Side-chain substitutions in a minibinder against a bacterial ABM domain-containing protein

The target is an ABM domain-containing protein from bacteria.

Target sequence: MSSPVIVIAQLEAKPEFAPQFRAALDPLIAATLQEAGCLRYQLHQDLDNPHGWMLYEVWESDAALTAHQGQPHFTKFVTTAEPWFAGSTIRRYQPLDA

Starting binder sequence: MPKVVVRDPQDAMNALLEWARFQRARESGEAEETREYQLRIVEAMARYQEEHRSPEVGESFRRLREARMQ

Predicted structure:
């Protein structure tokens, strides 16, 4: 049985484009939740930054995460939102209770 | 064509963002071309991760192996 991969993706929009950025996350999330390898994909509002969000993600394997980054809905989000991005930080984690 | 070193999802995101920015500046950006570039990014990341482990995990395993050989 493969080990799950946890991802924390912190995303920030330029202030003037935050509404558009936030709206674009909806189709990304909806499509991602349909991926067979996606176990969790939950959006969180940064309480200290109204233009920042965090995605808490659980993927069944590294292969599933890699497949996600090759999906058309991922491509569409990134290319659509590119002018609105202020920054991003994406880290992968392995559960330690093994 | 210069290859981007893509080690992890952050690198993959950054590469695709840079590509999108470049295409917008050229007033080009055919979906098929962007899709092909993205797939190359993902393949490069997958290859890198296949060939490498977390240094922390690898170091811990190496130390355990060395201790067993003592």
């Amino acid at each position: 049985m493969s080990s799950p991969v946890i991802v924390i993706a912190q995303l920030e929009a330029k202030p003037e484009f935050a509404p558009q950025f936030r709206a674009a996350l909806d189709p990304l999330i909806a499509a991602t939740l349909q991926e067979a390898g996606c176990l969790r994909y939950q959006l969180h509002q940064d309480l200290d930054n109204p233009h920042g969000w965090m995605l808490y993600e659980v993927w069944e394997s590294d292969a599933a995460l890699t497949a996600h980054q090759g999906q058309p809905h991922f491509t569409k989000f990134v290319t659509t939102a590119e002018p609105w991005f202020a920054g991003s930080t994406i880290r992968r984690y392995q559960p330690l209770d093994a | 064509m210069p290859k981007v070193v893509v080690r992890d999802p952050q690198d993959a995101m950054n590469a695709l963002l840079e590509w999108a920015r470049f295409q917008r500046a050229r007033e080009s950006g055919e979906a098929e071309e962007t899709r092909e570039y993205q797939l190359r990014i993902v393949e490069a990341m997958a290859r890198y991760q296949e060939e490498h482990r977390s240094p922390e995990v690898g170091e811990s395993f190496r130390r355990l192996r060395e201790a067993r050989m003592q």

All structures and outcomes here are computed predictions, and none comes from an experiment.

1. The starting binder is the first parent, the design against which a variant is compared. Its substitution p.Gln49Leu replaces a helix 2 glutamine that only grazes target Thr66 and Arg92. The resulting interface is predicted to be much more stable, and this variant becomes the parent. Leu49 rests against target Thr66 and Gly70, and the binder shifts position. Binder Trp19 now meets target Thr79, binder Tyr48 meets Thr66, and the backbone of binder Pro9 hydrogen-bonds to target Gln69. In exchange, binder Arg35 and Gln38 lose hydrogen bonds to the target backbone, and binder Arg21 draws away from target Glu82. Leucine probably suits the threonine methyl group and the flat surface at glycine better than an amide does, although the shift may also contribute.

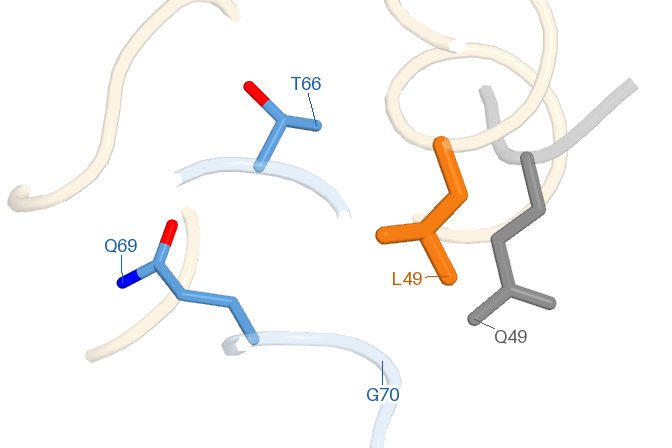
The p.Gln49Leu site beside target Thr66, Gln69 and Gly70, with the old binder laid onto the new pose, the old side chain gray, the new one orange and target residues blue. Throughout, dashed lines are the polar contacts of just the one model drawn; only those that persist from model to model count as bonds in the text.

2. In helix 1, p.Pro9Ser replaces a proline that lies against target Leu65, Gln69 and Arg92 and hydrogen-bonds to Gln69 through its backbone. The variant is predicted to bind about as strongly as the parent, which is kept. Ser9 also bonds to Gln69 and touches Arg92, while binder Gln10 loses its bond to the side chain of target Ser88. The proline ring appears dispensable.

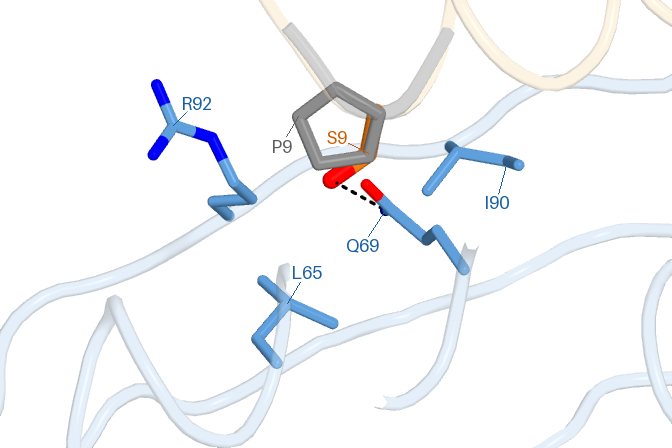
The p.Pro9Ser site with target Leu65, Gln69, Ile90 and Arg92.

3. Further along helix 1, p.Arg21His changes an arginine in marginal contact with target Glu82. The modelled association is on par with that of the parent, so arginine stays. His21 is similarly peripheral, which may explain why the positive charge is not missed. Binder Gln10 again loses its bond to the target's Ser88 side chain.

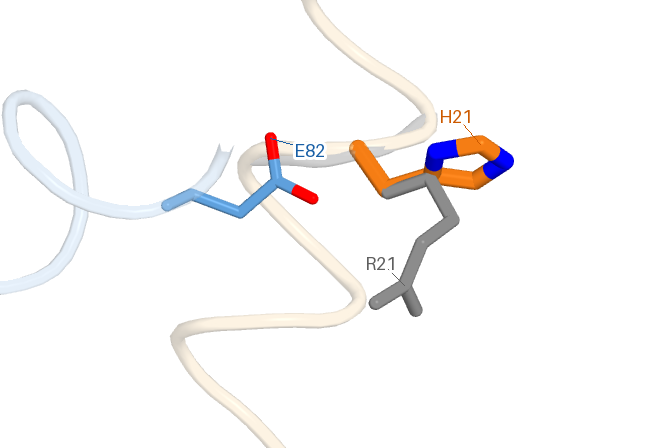
The p.Arg21His site with target Glu82.

4. In helix 3, p.Phe61His replaces a phenylalanine with no consistent contact with the target. The variant is computed to be about as good a binder as the parent and is not carried forward. His61 makes no lasting contact either, so the type of ring seems to matter little in this parent. Binder Leu16 loses touch with target Thr75 at no evident cost.

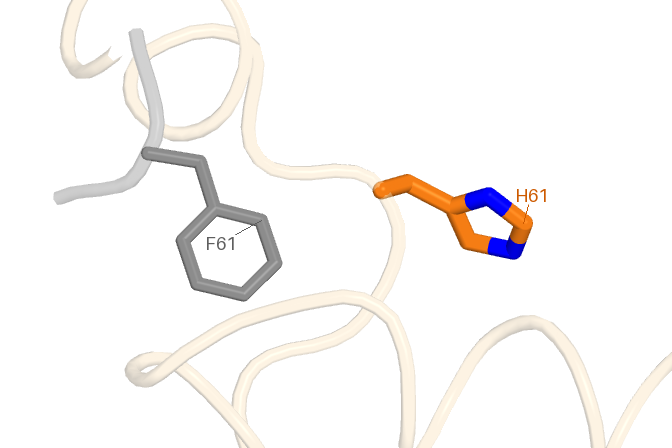
The p.Phe61His site, with the old binder laid onto the new pose and no target residue near enough to draw.

5. In the loop before helix 1, p.Asp8Trp replaces an aspartate that just brushes target Gln69 and Arg92. Predicted binding is sharply reduced, and the parent stands. The variant cannot be placed reliably on the target, so its contacts offer no explanation. The indole may be too bulky, or the aspartate may help to start the helix, as aspartates often do.

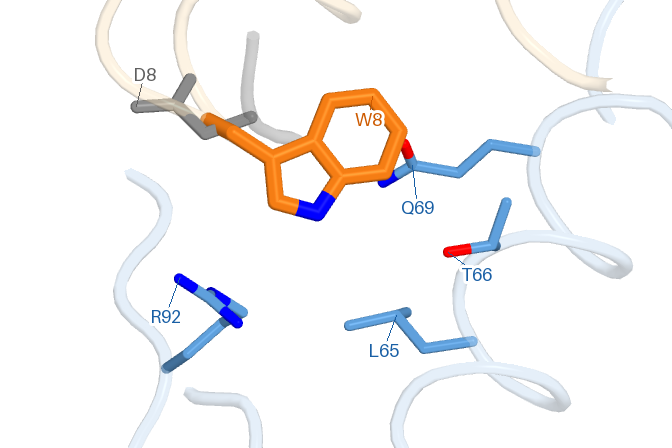
The p.Asp8Trp site with target Leu65, Thr66, Gln69 and Arg92.

6. The substitution p.Ala20Ile enlarges a helix 1 alanine that sits against target Thr79 and Glu82. The modelled interface is much less stable, so alanine is retained. Ile20 keeps these neighbours and adds target Val78, and binder Arg21 regains Glu82. However, binder Trp19 parts from Thr79 and binder Arg24 from target Pro83. The branched side chain probably disturbs a close fit that a methyl group allows.

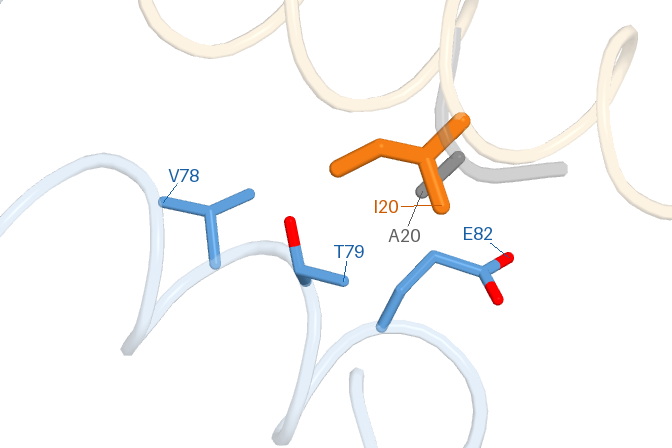
The p.Ala20Ile site with target Val78, Thr79 and Glu82.

7. One turn earlier, p.Leu16Lys replaces a leucine in contact with target Phe74, Thr75 and Val78. The variant is expected to bind far less strongly and is set aside. No dependable arrangement of the complex emerges. A likely reason is that this largely nonpolar patch offers little to compensate for burying a charged amino group.

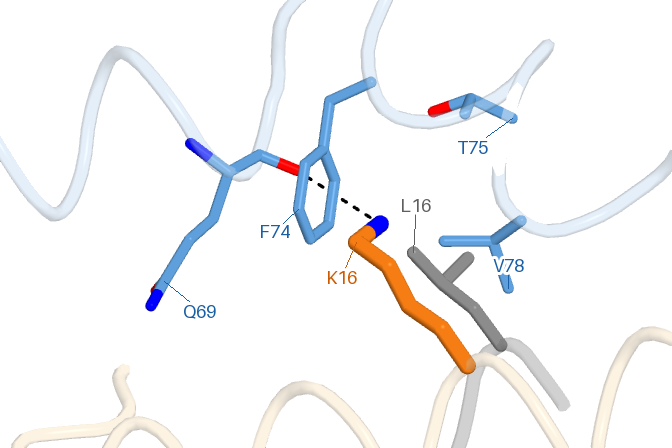
The p.Leu16Lys site with target Gln69, Phe74, Thr75 and Val78.

8. The substitution p.Gln10Arg changes a helix 1 glutamine that hydrogen-bonds to the backbone of target Ser88 and Ile90 and to the Ser88 side chain, while touching Thr89. Association is predicted to be strongly disfavored relative to the parent, which remains in place. The position of the variant on the target is uncertain. A glutamine amide can both donate and accept hydrogen bonds along a strand edge, a pairing that the longer, donor-only arginine side chain probably cannot reproduce.

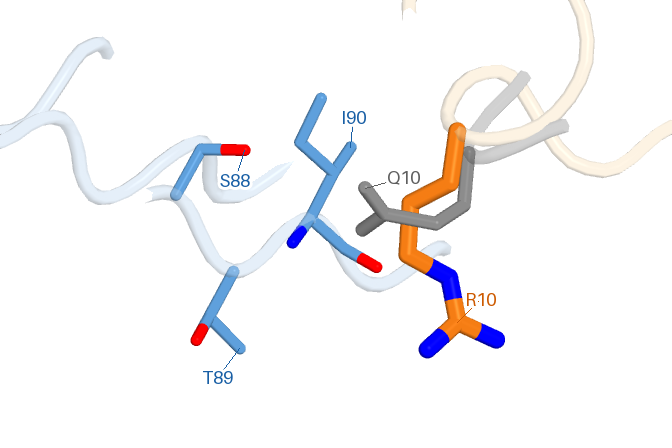
The p.Gln10Arg site with target Ser88, Thr89 and Ile90.

9. In helix 2, p.Arg53Ala shortens an arginine that has no stable contact with the target. The variant is predicted to be a much better binder and becomes the parent, now carrying Leu49 and Ala53. Ala53 nestles against target Thr66 and Ala67, and binder Phe61 reaches target Thr75, though binder Pro9 loses its packing against target Gln69. The small side chain plausibly lets this part of the binder settle closer to the target helix.

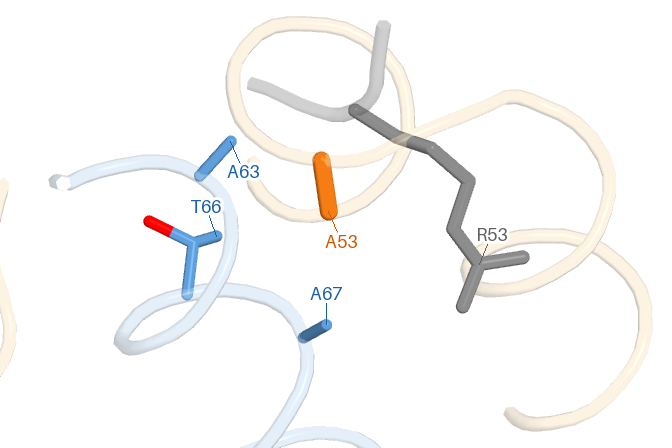
The p.Arg53Ala site with target Ala63, Thr66 and Ala67.

10. The substitution p.Leu16Val shortens the helix 1 leucine that covers target Phe74, Thr75 and Val78. The computed interface is about as stable as before, and leucine stays. Val16 holds Thr75 and Val78 but no longer reaches Phe74. Binder Ala12 gains contact with target Gln69, while binder Met13 loses target Phe85. A smaller aliphatic group apparently serves this patch adequately.

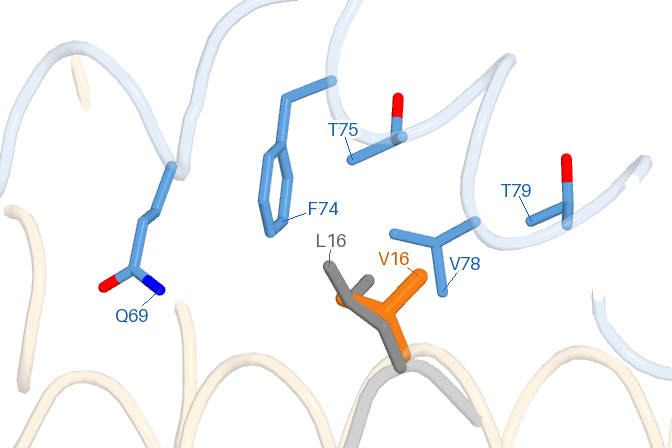
The p.Leu16Val site with target Gln69, Phe74, Thr75, Val78 and Thr79.

11. The substitution p.Pro9Ser returns in the current parent, where the proline touches target Leu65 and Arg92 and its backbone bonds to target Gln69. The variant is again predicted to bind about as strongly, and proline is kept. Ser9 hydrogen-bonds to Gln69 and lies against target Ile90, while binder Met13 loses target Phe85. The exchanged contacts seem to balance.

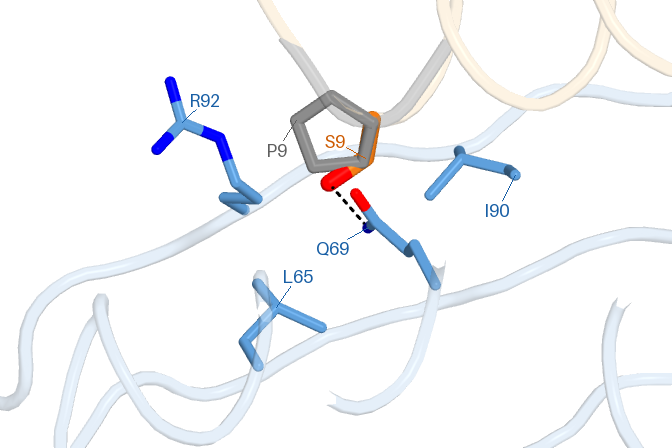
The p.Pro9Ser site in the current parent, with target Leu65, Gln69, Ile90 and Arg92.

12. In helix 2, p.Leu49Asn replaces the leucine resting on target Thr66 and Gly70. The modelled association is heavily disfavored relative to the parent, so leucine remains. Asn49 only skims Thr66, and binder Ala53 loses target Ala67. Glutamine and asparagine both fare much worse than leucine here, which suggests that this surface needs nonpolar cover.

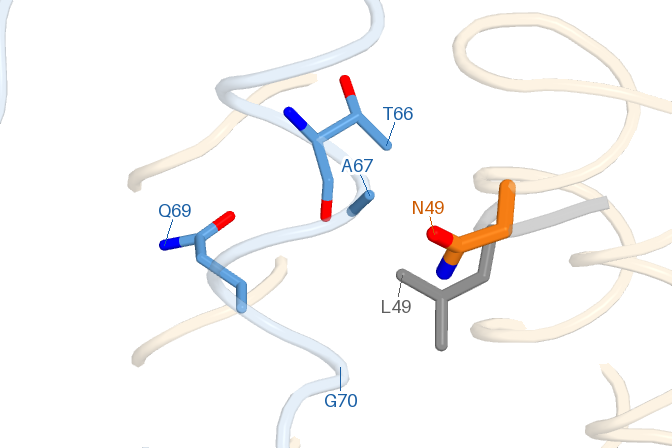
The p.Leu49Asn site with target Thr66, Ala67, Gln69 and Gly70.

13. The substitution p.Ala53Phe adds a ring to the helix 2 alanine that contacts target Thr66 and Ala67. The variant is computed to be a much worse binder than the parent and is dropped. Phe53 keeps those contacts and adds target Ala63, but binder Val57 separates from Ala67. As with arginine at this position, bulk probably prevents a close approach, even though the ring itself touches more of the target.

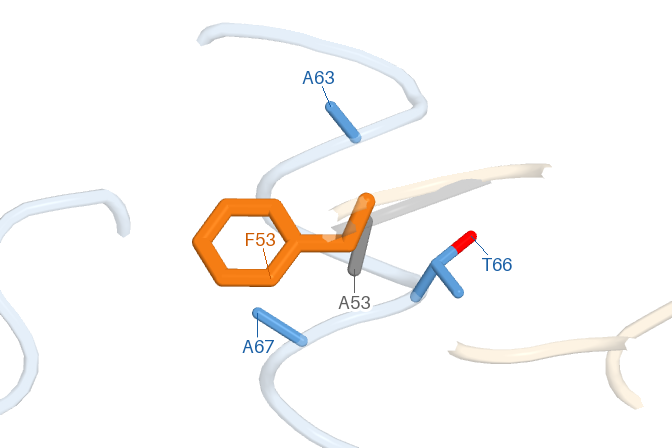
The p.Ala53Phe site with target Ala63, Thr66 and Ala67.

14. Also in helix 2, p.Tyr48Ser replaces a tyrosine that leans on target Thr66 and hydrogen-bonds to target Gln69. Predicted binding falls steeply, and tyrosine is retained. The variant has no well-defined placement on the target. Serine keeps a hydroxyl group but presumably lacks both the reach and the packing surface of the ring.

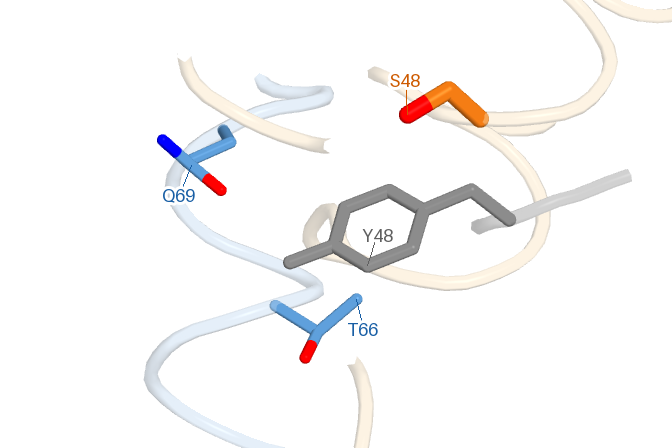
The p.Tyr48Ser variant laid onto the parent's pose, with target Thr66 and Gln69.

15. In helix 3, p.Arg65Met replaces an arginine that lightly touches target Thr75 and Thr79. The interface is predicted to be more stable, and Met65 joins Leu49 and Ala53 in the new parent. Met65 packs against Thr75, binder Arg68 hydrogen-bonds to the same threonine, and binder Phe61 reaches target Gly70. Binder Pro9 and Met13 lose target Leu65 and Phe85, respectively. An uncharged, flexible side chain probably fits against the threonine while leaving room for a polar partner.

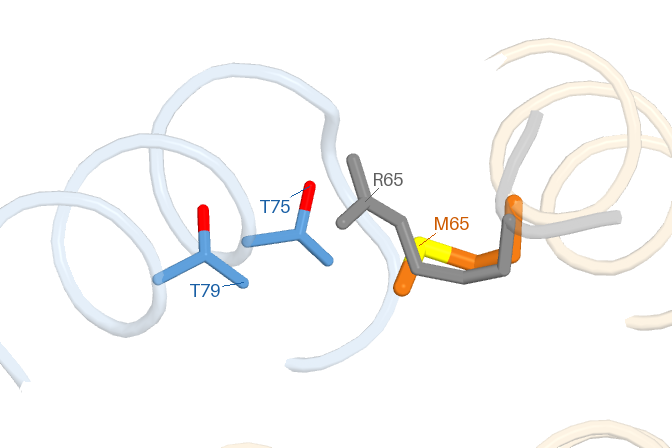
The p.Arg65Met site with target Thr75 and Thr79.

16. The substitution p.His52Ser changes a helix 2 histidine lying against target Thr66. The variant is expected to bind about as strongly, so the parent is unchanged. Ser52 still touches Thr66, and binder Pro9 regains target Leu65. This contact does not appear to need the imidazole ring.

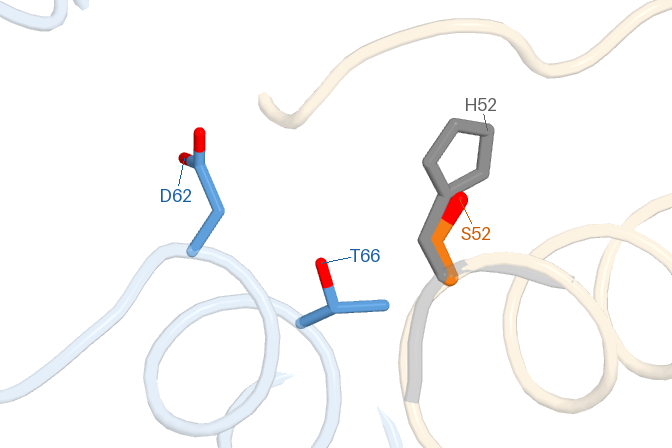
The p.His52Ser site with target Asp62 and Thr66.

17. The substitution p.Pro9Tyr replaces the helix 1 proline, which now touches target Arg92 and keeps its backbone bond to target Gln69. The predicted association is level with that of the parent, and proline stays. Tyr9 spreads across target Val7, Leu65, Gln69, Phe74 and Ile90, and binder Tyr48 and Leu49 gain contact with Gln69. Binder Gln10, however, loses its bond to the backbone of target Ser88, which may offset the added packing.

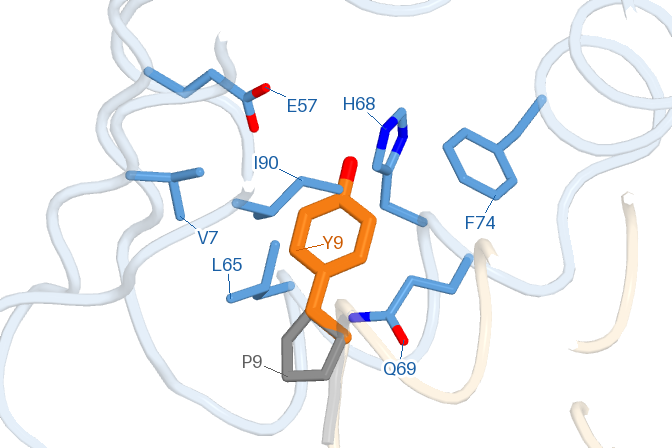
The p.Pro9Tyr site with target Val7, Glu57, Leu65, His68, Gln69, Phe74 and Ile90.

18. In helix 1, p.Ala12Gly removes a methyl group that scarcely reaches target Gln69. The modelled variant is about as good a binder as the parent and is not adopted. Gly12 stays at the fringe of the interface, so the methyl probably contributes little. Binder Pro9 and Met45 gain target Leu65 and Gln69, respectively, while binder Arg24 loses a hydrogen bond to the backbone of target Thr80.

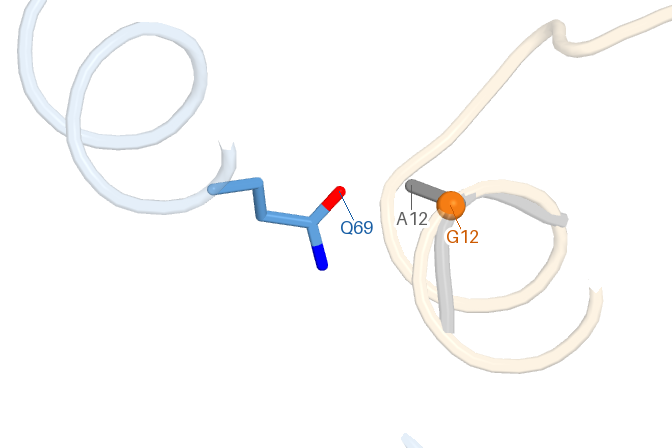
The p.Ala12Gly site with target Gln69.

19. The substitution p.Leu16Tyr puts an aromatic ring in place of the helix 1 leucine on target Phe74, Thr75 and Val78. Binding is predicted to be reduced, and the parent is kept. Tyr16 preserves those contacts and hydrogen-bonds to the backbone of target Gln69, against which binder Pro9 now also packs. Binder Arg24 loses its bond to target Thr80, but the same loss is tolerated with p.Ala12Gly, so the contacts do not clearly explain the result. Tyrosine may be too large or too polar here.

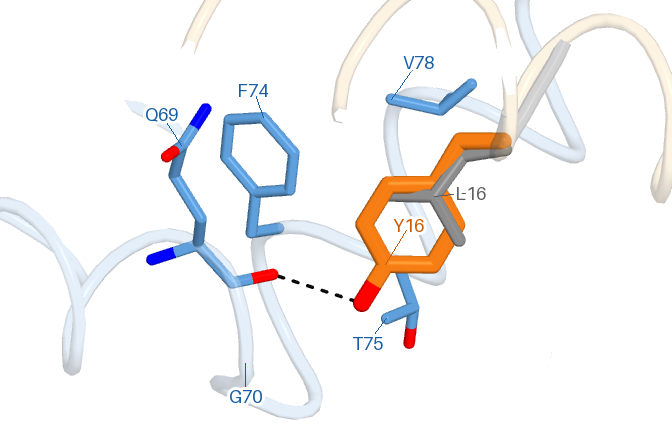
The p.Leu16Tyr site with target Gln69, Gly70, Phe74, Thr75 and Val78.

The best design overall is variant 15, which combines p.Gln49Leu, p.Arg53Ala and p.Arg65Met. Its interface is modelled with confidence, and it is predicted to bind far better than the starting design.

Final binder sequence: MPKVVVRDPQDAMNALLEWARFQRARESGEAEETREYQLRIVEAMARYLEEHASPEVGESFRRLMEARMQ

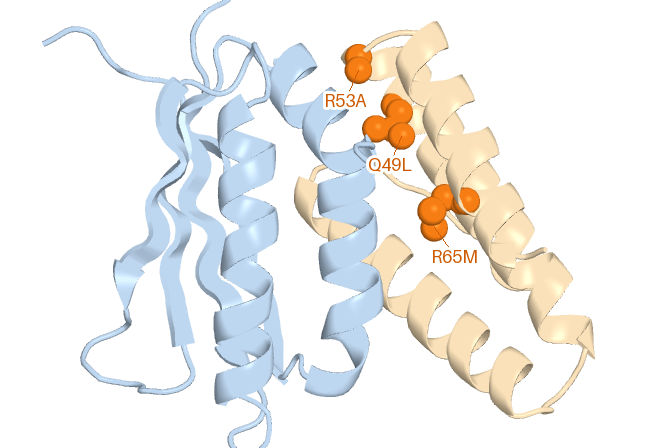
The whole final complex, with the target pale blue, the binder pale orange and the side chains of Leu49, Ala53 and Met65 as orange spheres.

The predictions favor a binder that lays closely fitting, mostly nonpolar side chains against the target's helices. Around target Thr66, Ala67 and Gly70, they favor tyrosine at binder position 48, leucine at 49 and a residue as small as alanine at 53. Target Thr75 is served by methionine at binder position 65, alongside binder Phe61 and Arg68. The patch of target Phe74, Thr75 and Val78 suits leucine or valine at binder position 16, with binder Met13 and Leu17 nearby, while binder position 20 does better small.

Polar contacts flank this packing. The predictions favor glutamine at binder position 10, paired with the target strand at Ser88 and Ile90. Binder Arg24 forms a salt bridge with target Glu82, although no variant tests it directly. Binder positions 9, 12, 21 and 52 tolerate the substitutions tried, while position 61 is tested only before it joins the interface.

The changes to avoid in the binder, according to these predictions, are bulk at 8, 20 or 53, lysine or tyrosine at 16, arginine at 10, a polar amide at 49 and shortening of Tyr48 to serine. A side chain that suits the available space is favored over one that merely reaches more target residues.